The starting design is a 63-residue helical minibinder with no reliably predicted way of sitting on its target, a DinB-like domain-containing protein. Every structure and every effect on binding described here comes from computation, with nothing measured in a laboratory.

The target: MNTLDVVRDSLGRVHELIPAVLDGLTGDDLLWRADPEANSIGWLIWHLTRVEDDHLAHLGGVEQAWTADGWYQRFGLPYLKQAHGFRMTPVEVGAFNVTDAHLLAGYSAATWEQTRAVLASIAEDRLDEVIDTRYTPPVTVGVRLVSVLVETAQHIGQAGYVRGLRERSRGIDSGWSGTA

The starting binder: MKKFYEALKRLYEQSDDPEVAAAYESFIRQYEENPDEFDEMDDEELAELLAQLYPDVSALLAQ

In silico complex, binder last:
């Protein structure tokens, strides 16, 4: 198992968790926030998928699934087309309005398909290649892949946590934990 | 487009309302993150984005 295999397996586990977190949720569940400063499940899944799509499309030299496959239009969010959610204010997070779990699952699946193709195209000897000099130290292929892993795992874990809070707030026995 | 930014900036300069400041700062941040996309939007598209995100501030600009 090489480094790219570890990345692929790790992201694959995130993509297994996305449909598990979404299973059985209503539109109200997707938009629910524990308080006015909190992120919703829907926003968290959109955001993590946007980060993966943005970063992996750049690494692969391809157009993001978000724009190439018309997901931006289908989502109809009150955001700029290129928005990915970084540094959004609580008001901007609260404007997230997608109530159809199938849109989230569909975009996730399309992104994952493209991510697998990009990962297959990356040779292990490219991991130290500098791809962004605007940072100190400069960002390499490997560092970018680590960033995607951390961002996606962090946010899917948060989505699972929010689901548990939502279910308990409705008096439901919360047994939700992500599936492995 | 430039008319929208000038109007929002004037409102920001004339108001102590924290929501006006938040809207102005949000649009500056969004512009800095995606300048090409913002430059392609006309005044009506920008006003619609403001109305969706900050409806009370949008109402103040419409006066």
């Amino acid at each position: 198992m090489n480094t790219l295999d570890v990345v692929r397996d790790s992201l694959g586990r995130v993509h297994e968790l996305i449909p598990a977190v979404l299973d059985g949720l209503t539109g109200d569940d997707l938009l629910w926030r524990a308080d006015p400063e909190a992120n919703s499940i829907g926003w968290l899944i959109w955001h993590l998928t946007r980060v993966e799509d943005d970063h992996l499309a750049h690494l692969g030299g391809v157009e993001q699934a978000w724009t190439a496959d018309g997901w931006y239009q289908r989502f109809g969010l009150p955001y700029l087309k290129q928005a990915h959610g970084f540094r959004m204010t609580p008001v901007e997070v609260g404007a997230f309005n997608v109530t159809d779990a199938h849109l989230l699952a569909g975009y996730s699946a399309a992104t994952w398909e493209q991510t697998r193709a990009v990962l297959a195209s990356i040779a292990e000897d490219r991991l130290d290649e500098v791809i962004d000099t605007r940072y100190t130290p400069p960002v390499t292929v490997g560092v970018r892949l680590v960033s995607v892993l951390v961002e996606t795992a962090q946010h899917i874990g948060q989505a699972g946590y929010v689901r548990g809070l939502r279910e308990r707030s409705r008096g439901i026995d919360s047994g939700w934990s992500g599936t492995a | 487009m430039k008319k929208f930014y000038e109007a929002l900036k004037r409102l920001y300069e004339q108001s102590d309302d924290p929501e006006v400041a938040a809207a102005y700062e949000s649009f500056i941040r969004q512009y800095e993150e995606n300048p090409d996309e913002f430059d392609e939007m006309d005044d009506e598209e920008l006003a619609e984005l403001l109305a969706q995100l900050y409806p009370d501030v949008s109402a103040l600009l419409a006066q």

Each round mutates the incumbent, the best design so far.

## Round 1: Glu33 and Gln52

Would glutamate 33 to glutamine, with glutamine 52 to arginine, make a stronger or weaker binder? Much stronger, by prediction, and this becomes the incumbent.

The binder now settles into a definite position. Gln33, on helix 2, hydrogen-bonds to the backbone of target Phe86. Arg52, on helix 4, rests against target Pro78 and bonds to its backbone. Both side chains can donate hydrogen bonds to exposed loop backbone, but their contributions cannot be separated here.

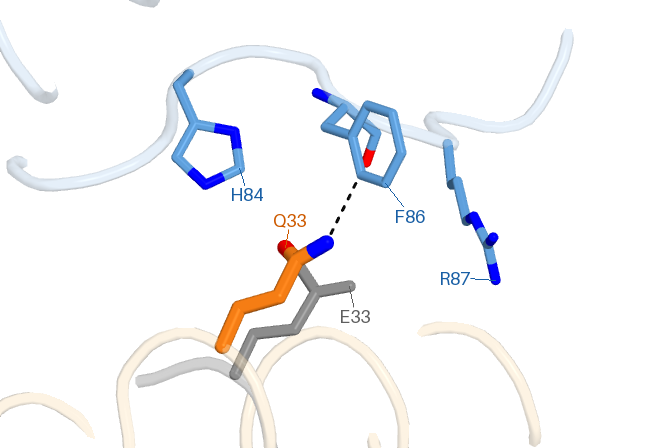
Glutamate 33 to glutamine, with the old side chain gray, the new one orange, and target His84, Phe86 and Arg87 blue. Each close-up shows one of several predicted models, with close polar atoms joined by dashes; some don't hold up in repeat predictions, and the text doesn't count them.

## Round 2: Arg52

Is arginine 52 to serine a favourable change? No, it is predicted to be unfavourable, so Arg52 stays.

Serine only grazes target Pro78 and loses the backbone hydrogen bond, probably because it is too short to reach.

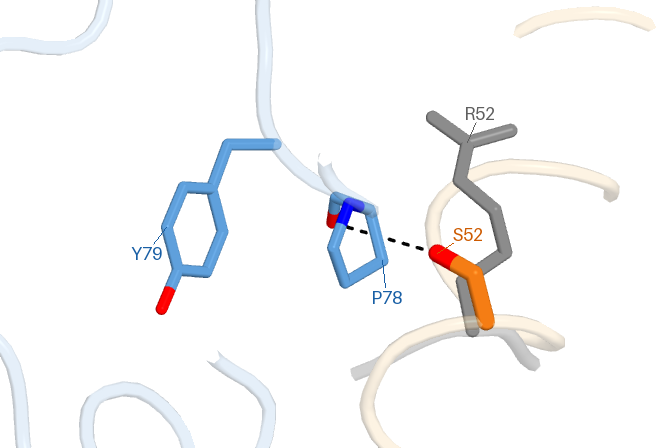
Arginine 52 to serine, beside target Pro78 and Tyr79.

## Round 3: Asn34 and Tyr54

Should we expect improvement from asparagine 34 to tyrosine plus tyrosine 54 to asparagine? No, expect a decline, and the incumbent stands.

Both are loop positions. Tyr34 extends contact from target Gln82 to Leu80 and Ala83. Asn54, however, gives up tyrosine's hydrogen bonds to target Thr89 and Glu92 and its packing against Val91 and Glu92. That loss may outweigh the gain, though contacts shift elsewhere too.

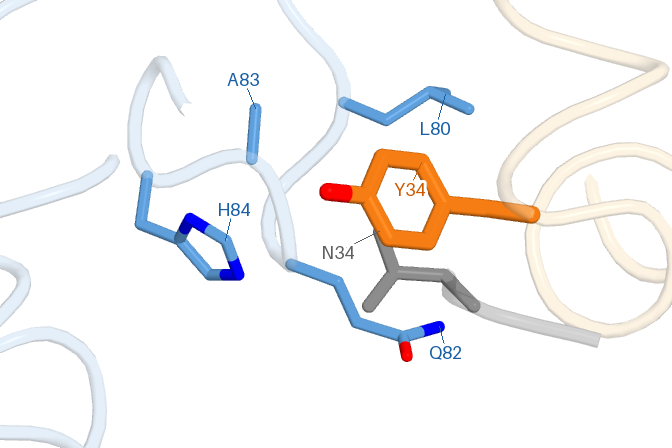
Asparagine 34 to tyrosine, beside target Leu80, Gln82, Ala83 and His84.

## Round 4: Glu19 and Tyr54

Does glutamate 19 to tyrosine, with tyrosine 54 to lysine, impair binding? Yes, predicted binding suffers badly, and both are dropped.

The binder no longer docks convincingly. Glu19, on helix 2, only brushed target Val91, so losing the well-connected Tyr54 is the likelier cause.

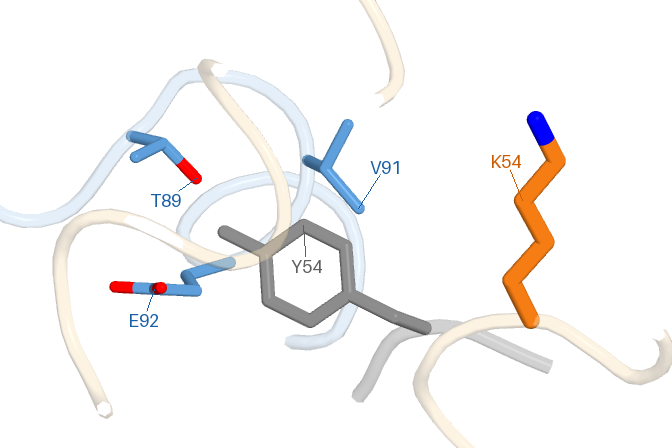
Tyrosine 54 to lysine, overlaid on the earlier pose beside target Thr89, Val91 and Glu92.

## Round 5: Gln33 and Tyr54

Does the binder gain or lose affinity with glutamine 33 to glutamate and tyrosine 54 to phenylalanine? It loses a great deal of predicted affinity, and neither is kept.

No dependable placement remains. Charged glutamate cannot donate a hydrogen bond to the backbone of target Phe86, and phenylalanine has no hydroxyl for target Thr89 and Glu92. Either could be responsible.

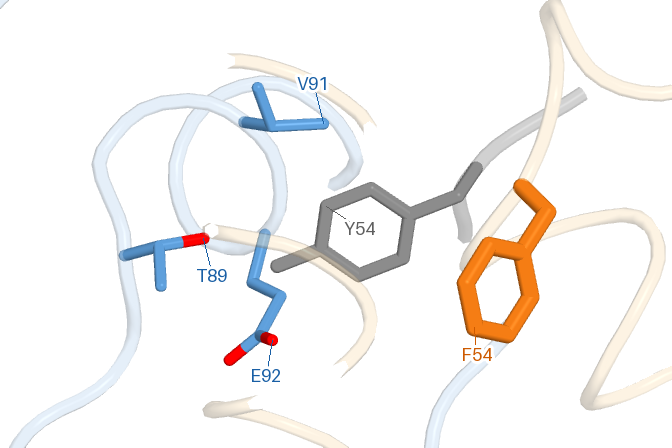
Tyrosine 54 to phenylalanine, overlaid on the earlier pose beside target Thr89, Val91 and Glu92.

## Round 6: Asn34

Would asparagine 34 to phenylalanine give a stronger or weaker binder? Stronger, as modelled, and it becomes the incumbent.

Asparagine touched only target Gln82, whereas the ring lies across Leu80, Gln82, Ala83 and His84, plausibly burying more of that loop. Binder Glu37 also gains a hydrogen bond to target Gln82. This suggests that round 3's trouble lay at position 54.

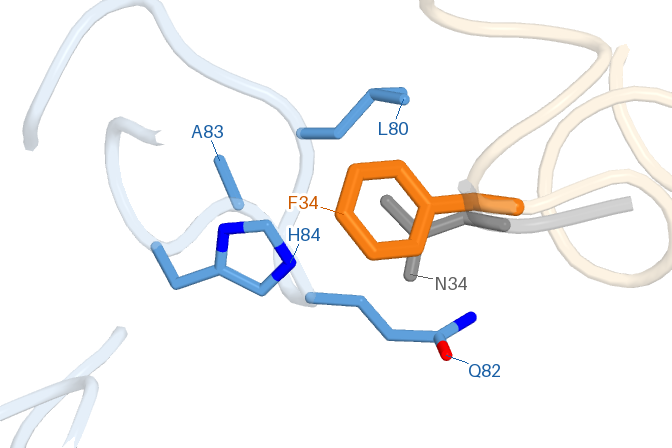
Asparagine 34 to phenylalanine, beside target Leu80, Gln82, Ala83 and His84.

## Round 7: Met41 and Tyr54

Is methionine 41 to leucine, with tyrosine 54 to phenylalanine, favourable for binding? No, the prediction is strongly unfavourable, and the incumbent holds.

Met41, in a loop, pressed against target Leu80, which the shorter leucine scarcely reaches. Phe54 keeps none of tyrosine's steady contacts, again hinting that the hydroxyl matters, though neither mutation is isolated.

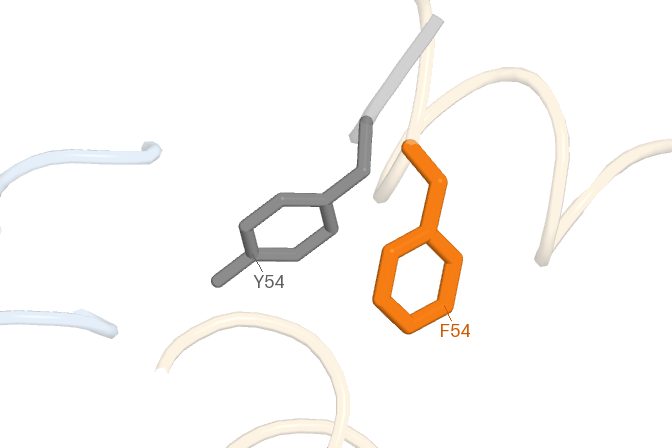
Tyrosine 54 to phenylalanine, with the old binder overlaid on the new pose and no target residue near enough to draw.

## Round 8: Glu19 and Phe38

If we introduce glutamate 19 to alanine and phenylalanine 38 to isoleucine, should the binder improve? Yes, improvement is expected, and both join the incumbent.

Position 19 has no lasting target contact before or after. Ile38, on helix 3, meets target Leu80 as phenylalanine did. Binder Leu49 picks up target Tyr79, but the contacts do not clearly explain the gain.

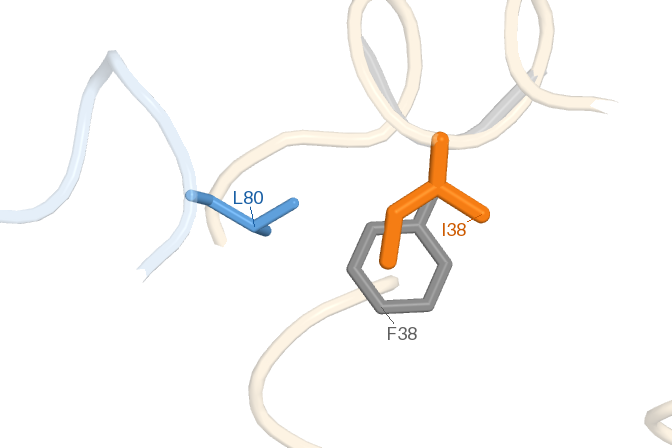
Phenylalanine 38 to isoleucine, beside target Leu80.

## Round 9: Gln30 and Leu53

Do glutamine 30 to arginine and leucine 53 to alanine impair binding? Yes, severely in the model, so both are discarded.

Arg30, on helix 2, keeps contact with target Leu80 and adds a salt bridge to Glu92. On helix 4, though, alanine loses nearly all of leucine's packing against target Pro78 and Tyr79. Despite some gains elsewhere, binder Arg29 lets go of target Arg87, and binder Tyr54 of target Thr89. The new charge pair apparently cannot compensate.

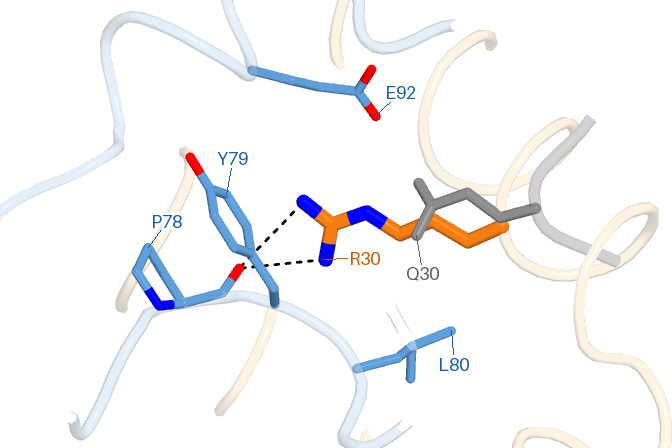
Glutamine 30 to arginine, beside target Pro78, Tyr79, Leu80 and Glu92.

## Round 10: Gln33 and Glu37

Is affinity gained or lost with glutamine 33 to aspartate and glutamate 37 to serine? Computed affinity falls sharply, and the incumbent stays.

Asp33 trades the bond to target Phe86 for a salt bridge with target Arg87. Glu37, on helix 3, lay along target Leu80, Lys81 and Gln82, hydrogen-bonding to the last two, while serine merely skims Gln82. Shorter side chains probably cannot reach this backbone.

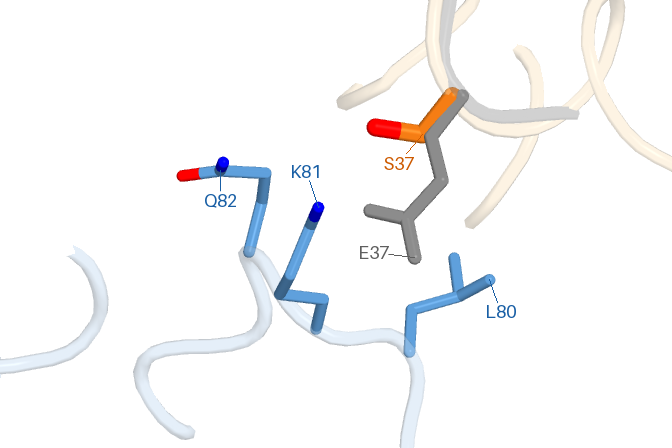
Glutamate 37 to serine, beside target Leu80, Lys81 and Gln82.

## Round 11: Arg52 and Leu53

Would arginine 52 to glutamate and leucine 53 to phenylalanine leave the binder stronger or weaker? Far weaker, by prediction, and neither carries forward.

Glu52 still touches target Pro78. Phe53 keeps target Tyr79 but leaves Pro78 for Val91, Glu92 and Ala95. Binder Tyr54 loses its hold on target Glu92, perhaps crowded by the new ring, and binder Glu37 loses a bond to target Gln82.

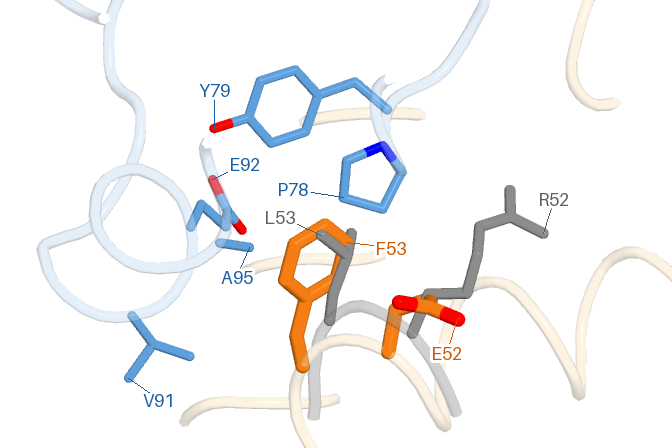
Leucine 53 to phenylalanine and arginine 52 to glutamate, beside target Pro78, Tyr79, Val91, Glu92 and Ala95.

## Round 12: Gln33 and Leu53

Is glutamine 33 to asparagine, with leucine 53 to phenylalanine, a favourable change? No, it is modelled as very unfavourable and set aside.

The binder has no settled position. The shorter amide may miss target Phe86, and the ring may fit poorly where leucine met target Pro78 and Tyr79.

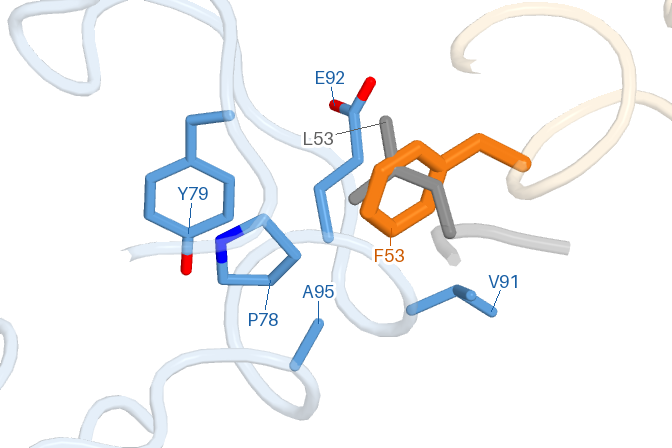
Leucine 53 to phenylalanine, with target Pro78, Tyr79, Val91, Glu92 and Ala95.

## Round 13: Glu37

Should glutamate 37 to tryptophan improve the binder? No, expect a steep decline, so glutamate remains.

The binder sits differently, with Trp37 against the target's own Pro36, Glu37, Pro90 and Val91. A bulky indole presumably cannot replace the carboxylate's hydrogen bonds to target Lys81 and Gln82.

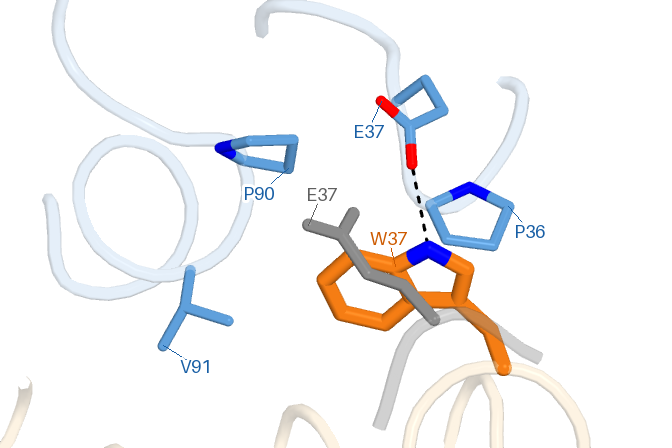
Glutamate 37 to tryptophan, with the old binder overlaid on the new pose beside target Pro36, Glu37, Pro90 and Val91.

## Round 14: Leu49 and Tyr54

Do leucine 49 to tyrosine and tyrosine 54 to tryptophan impair binding? Yes, predicted binding is impaired, and the incumbent is unchanged.

Tyr49, on helix 4, meets target Tyr79 and Leu80 as leucine did. Trp54 retains target Val91 but loses Thr89 and Glu92, suggesting that an aromatic ring alone is not enough. Binder Glu37 also drops a bond to target Gln82.

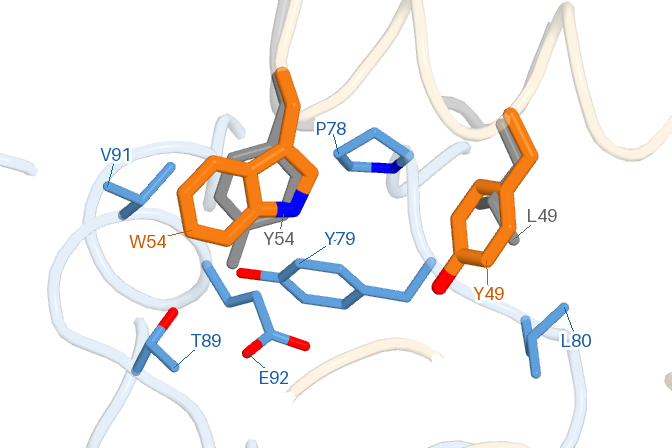
Leucine 49 to tyrosine and tyrosine 54 to tryptophan, beside target Tyr79, Leu80, Thr89, Val91 and Glu92.

## Round 15: Ser26 and Arg29

Does affinity rise or fall with serine 26 to glycine and arginine 29 to lysine? Predicted affinity falls a long way, and both are rejected.

On helix 2, Ser26 hydrogen-bonded to target Glu92, while Arg29 formed a salt bridge with it and bonded to the backbone of target Arg87. The replacements make only glancing contact. Lysine keeps the charge but lacks arginine's broad hydrogen-bonding group, which may matter here.

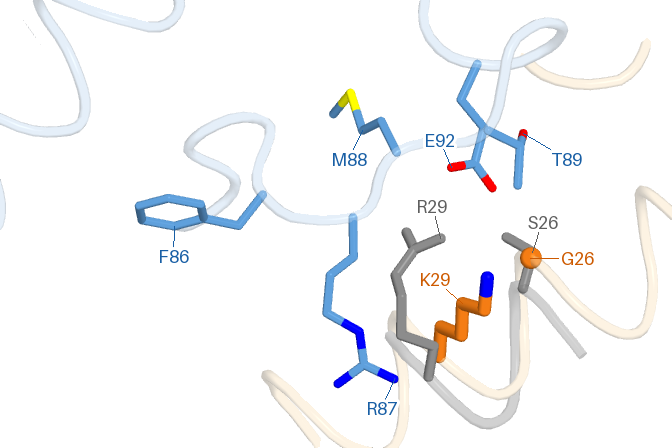
Arginine 29 to lysine and serine 26 to glycine, beside target Arg87, Thr89 and Glu92.

## Round 16: Ser26

Would serine 26 to lysine make a stronger or weaker binder? Much weaker, as computed, so serine stays.

Lysine might seem a natural partner for target Glu92, yet the binder can no longer be placed reliably. The spot where serine made its hydrogen bond may be too tight for a long side chain.

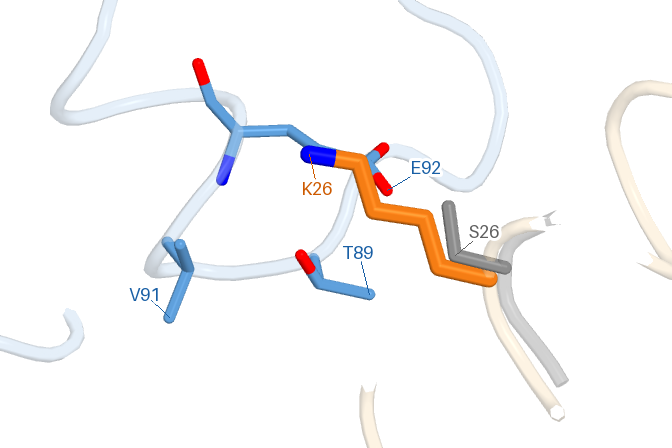
Serine 26 to lysine, overlaid on the earlier pose beside target Thr89, Val91 and Glu92.

## What this target wants

The best design is the incumbent from round 8, carrying Ala19, Gln33, Phe34, Ile38 and Arg52. It is predicted to bind far better than the start, with a confidently modelled interface.

Its sequence: MKKFYEALKRLYEQSDDPAVAAAYESFIRQYEQFPDEIDEMDDEELAELLARLYPDVSALLAQ

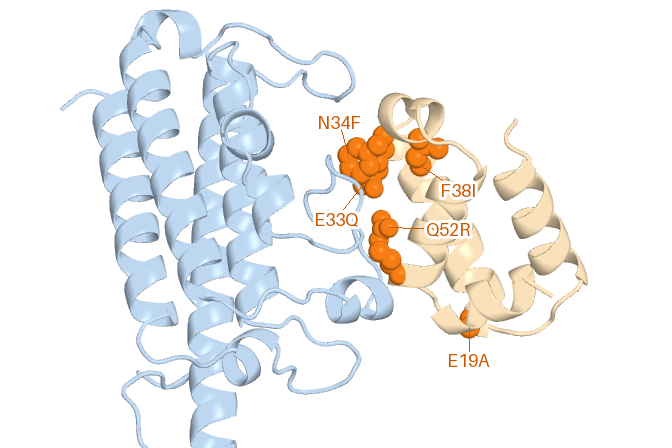
The final complex, with the target pale blue, the binder pale orange, and side chains that differ from the start as orange spheres.

The predictions favor a binder that covers the target loop around Pro78, Tyr79 and Leu80 with hydrophobic side chains: an aromatic Phe34, along with Ile38, Met41, Leu49 and Leu53. Binder Gln30 and the long Arg52 add to that packing. They also favor polar side chains long enough to reach the target's backbone, with binder Gln33 bonding to Phe86, binder Glu37 to Lys81 and Gln82, and binder Arg29 to Arg87. Around target Glu92, the preferred binder residues are a small hydroxyl at 26, arginine at 29 and tyrosine at 54.

The predictions disfavor shortening those polar side chains, adding bulk at 26 or 37, and replacing Leu53 or Tyr54, although these last two were only changed alongside other mutations. New salt bridges do not rescue the variants that give up established packing and backbone hydrogen bonds.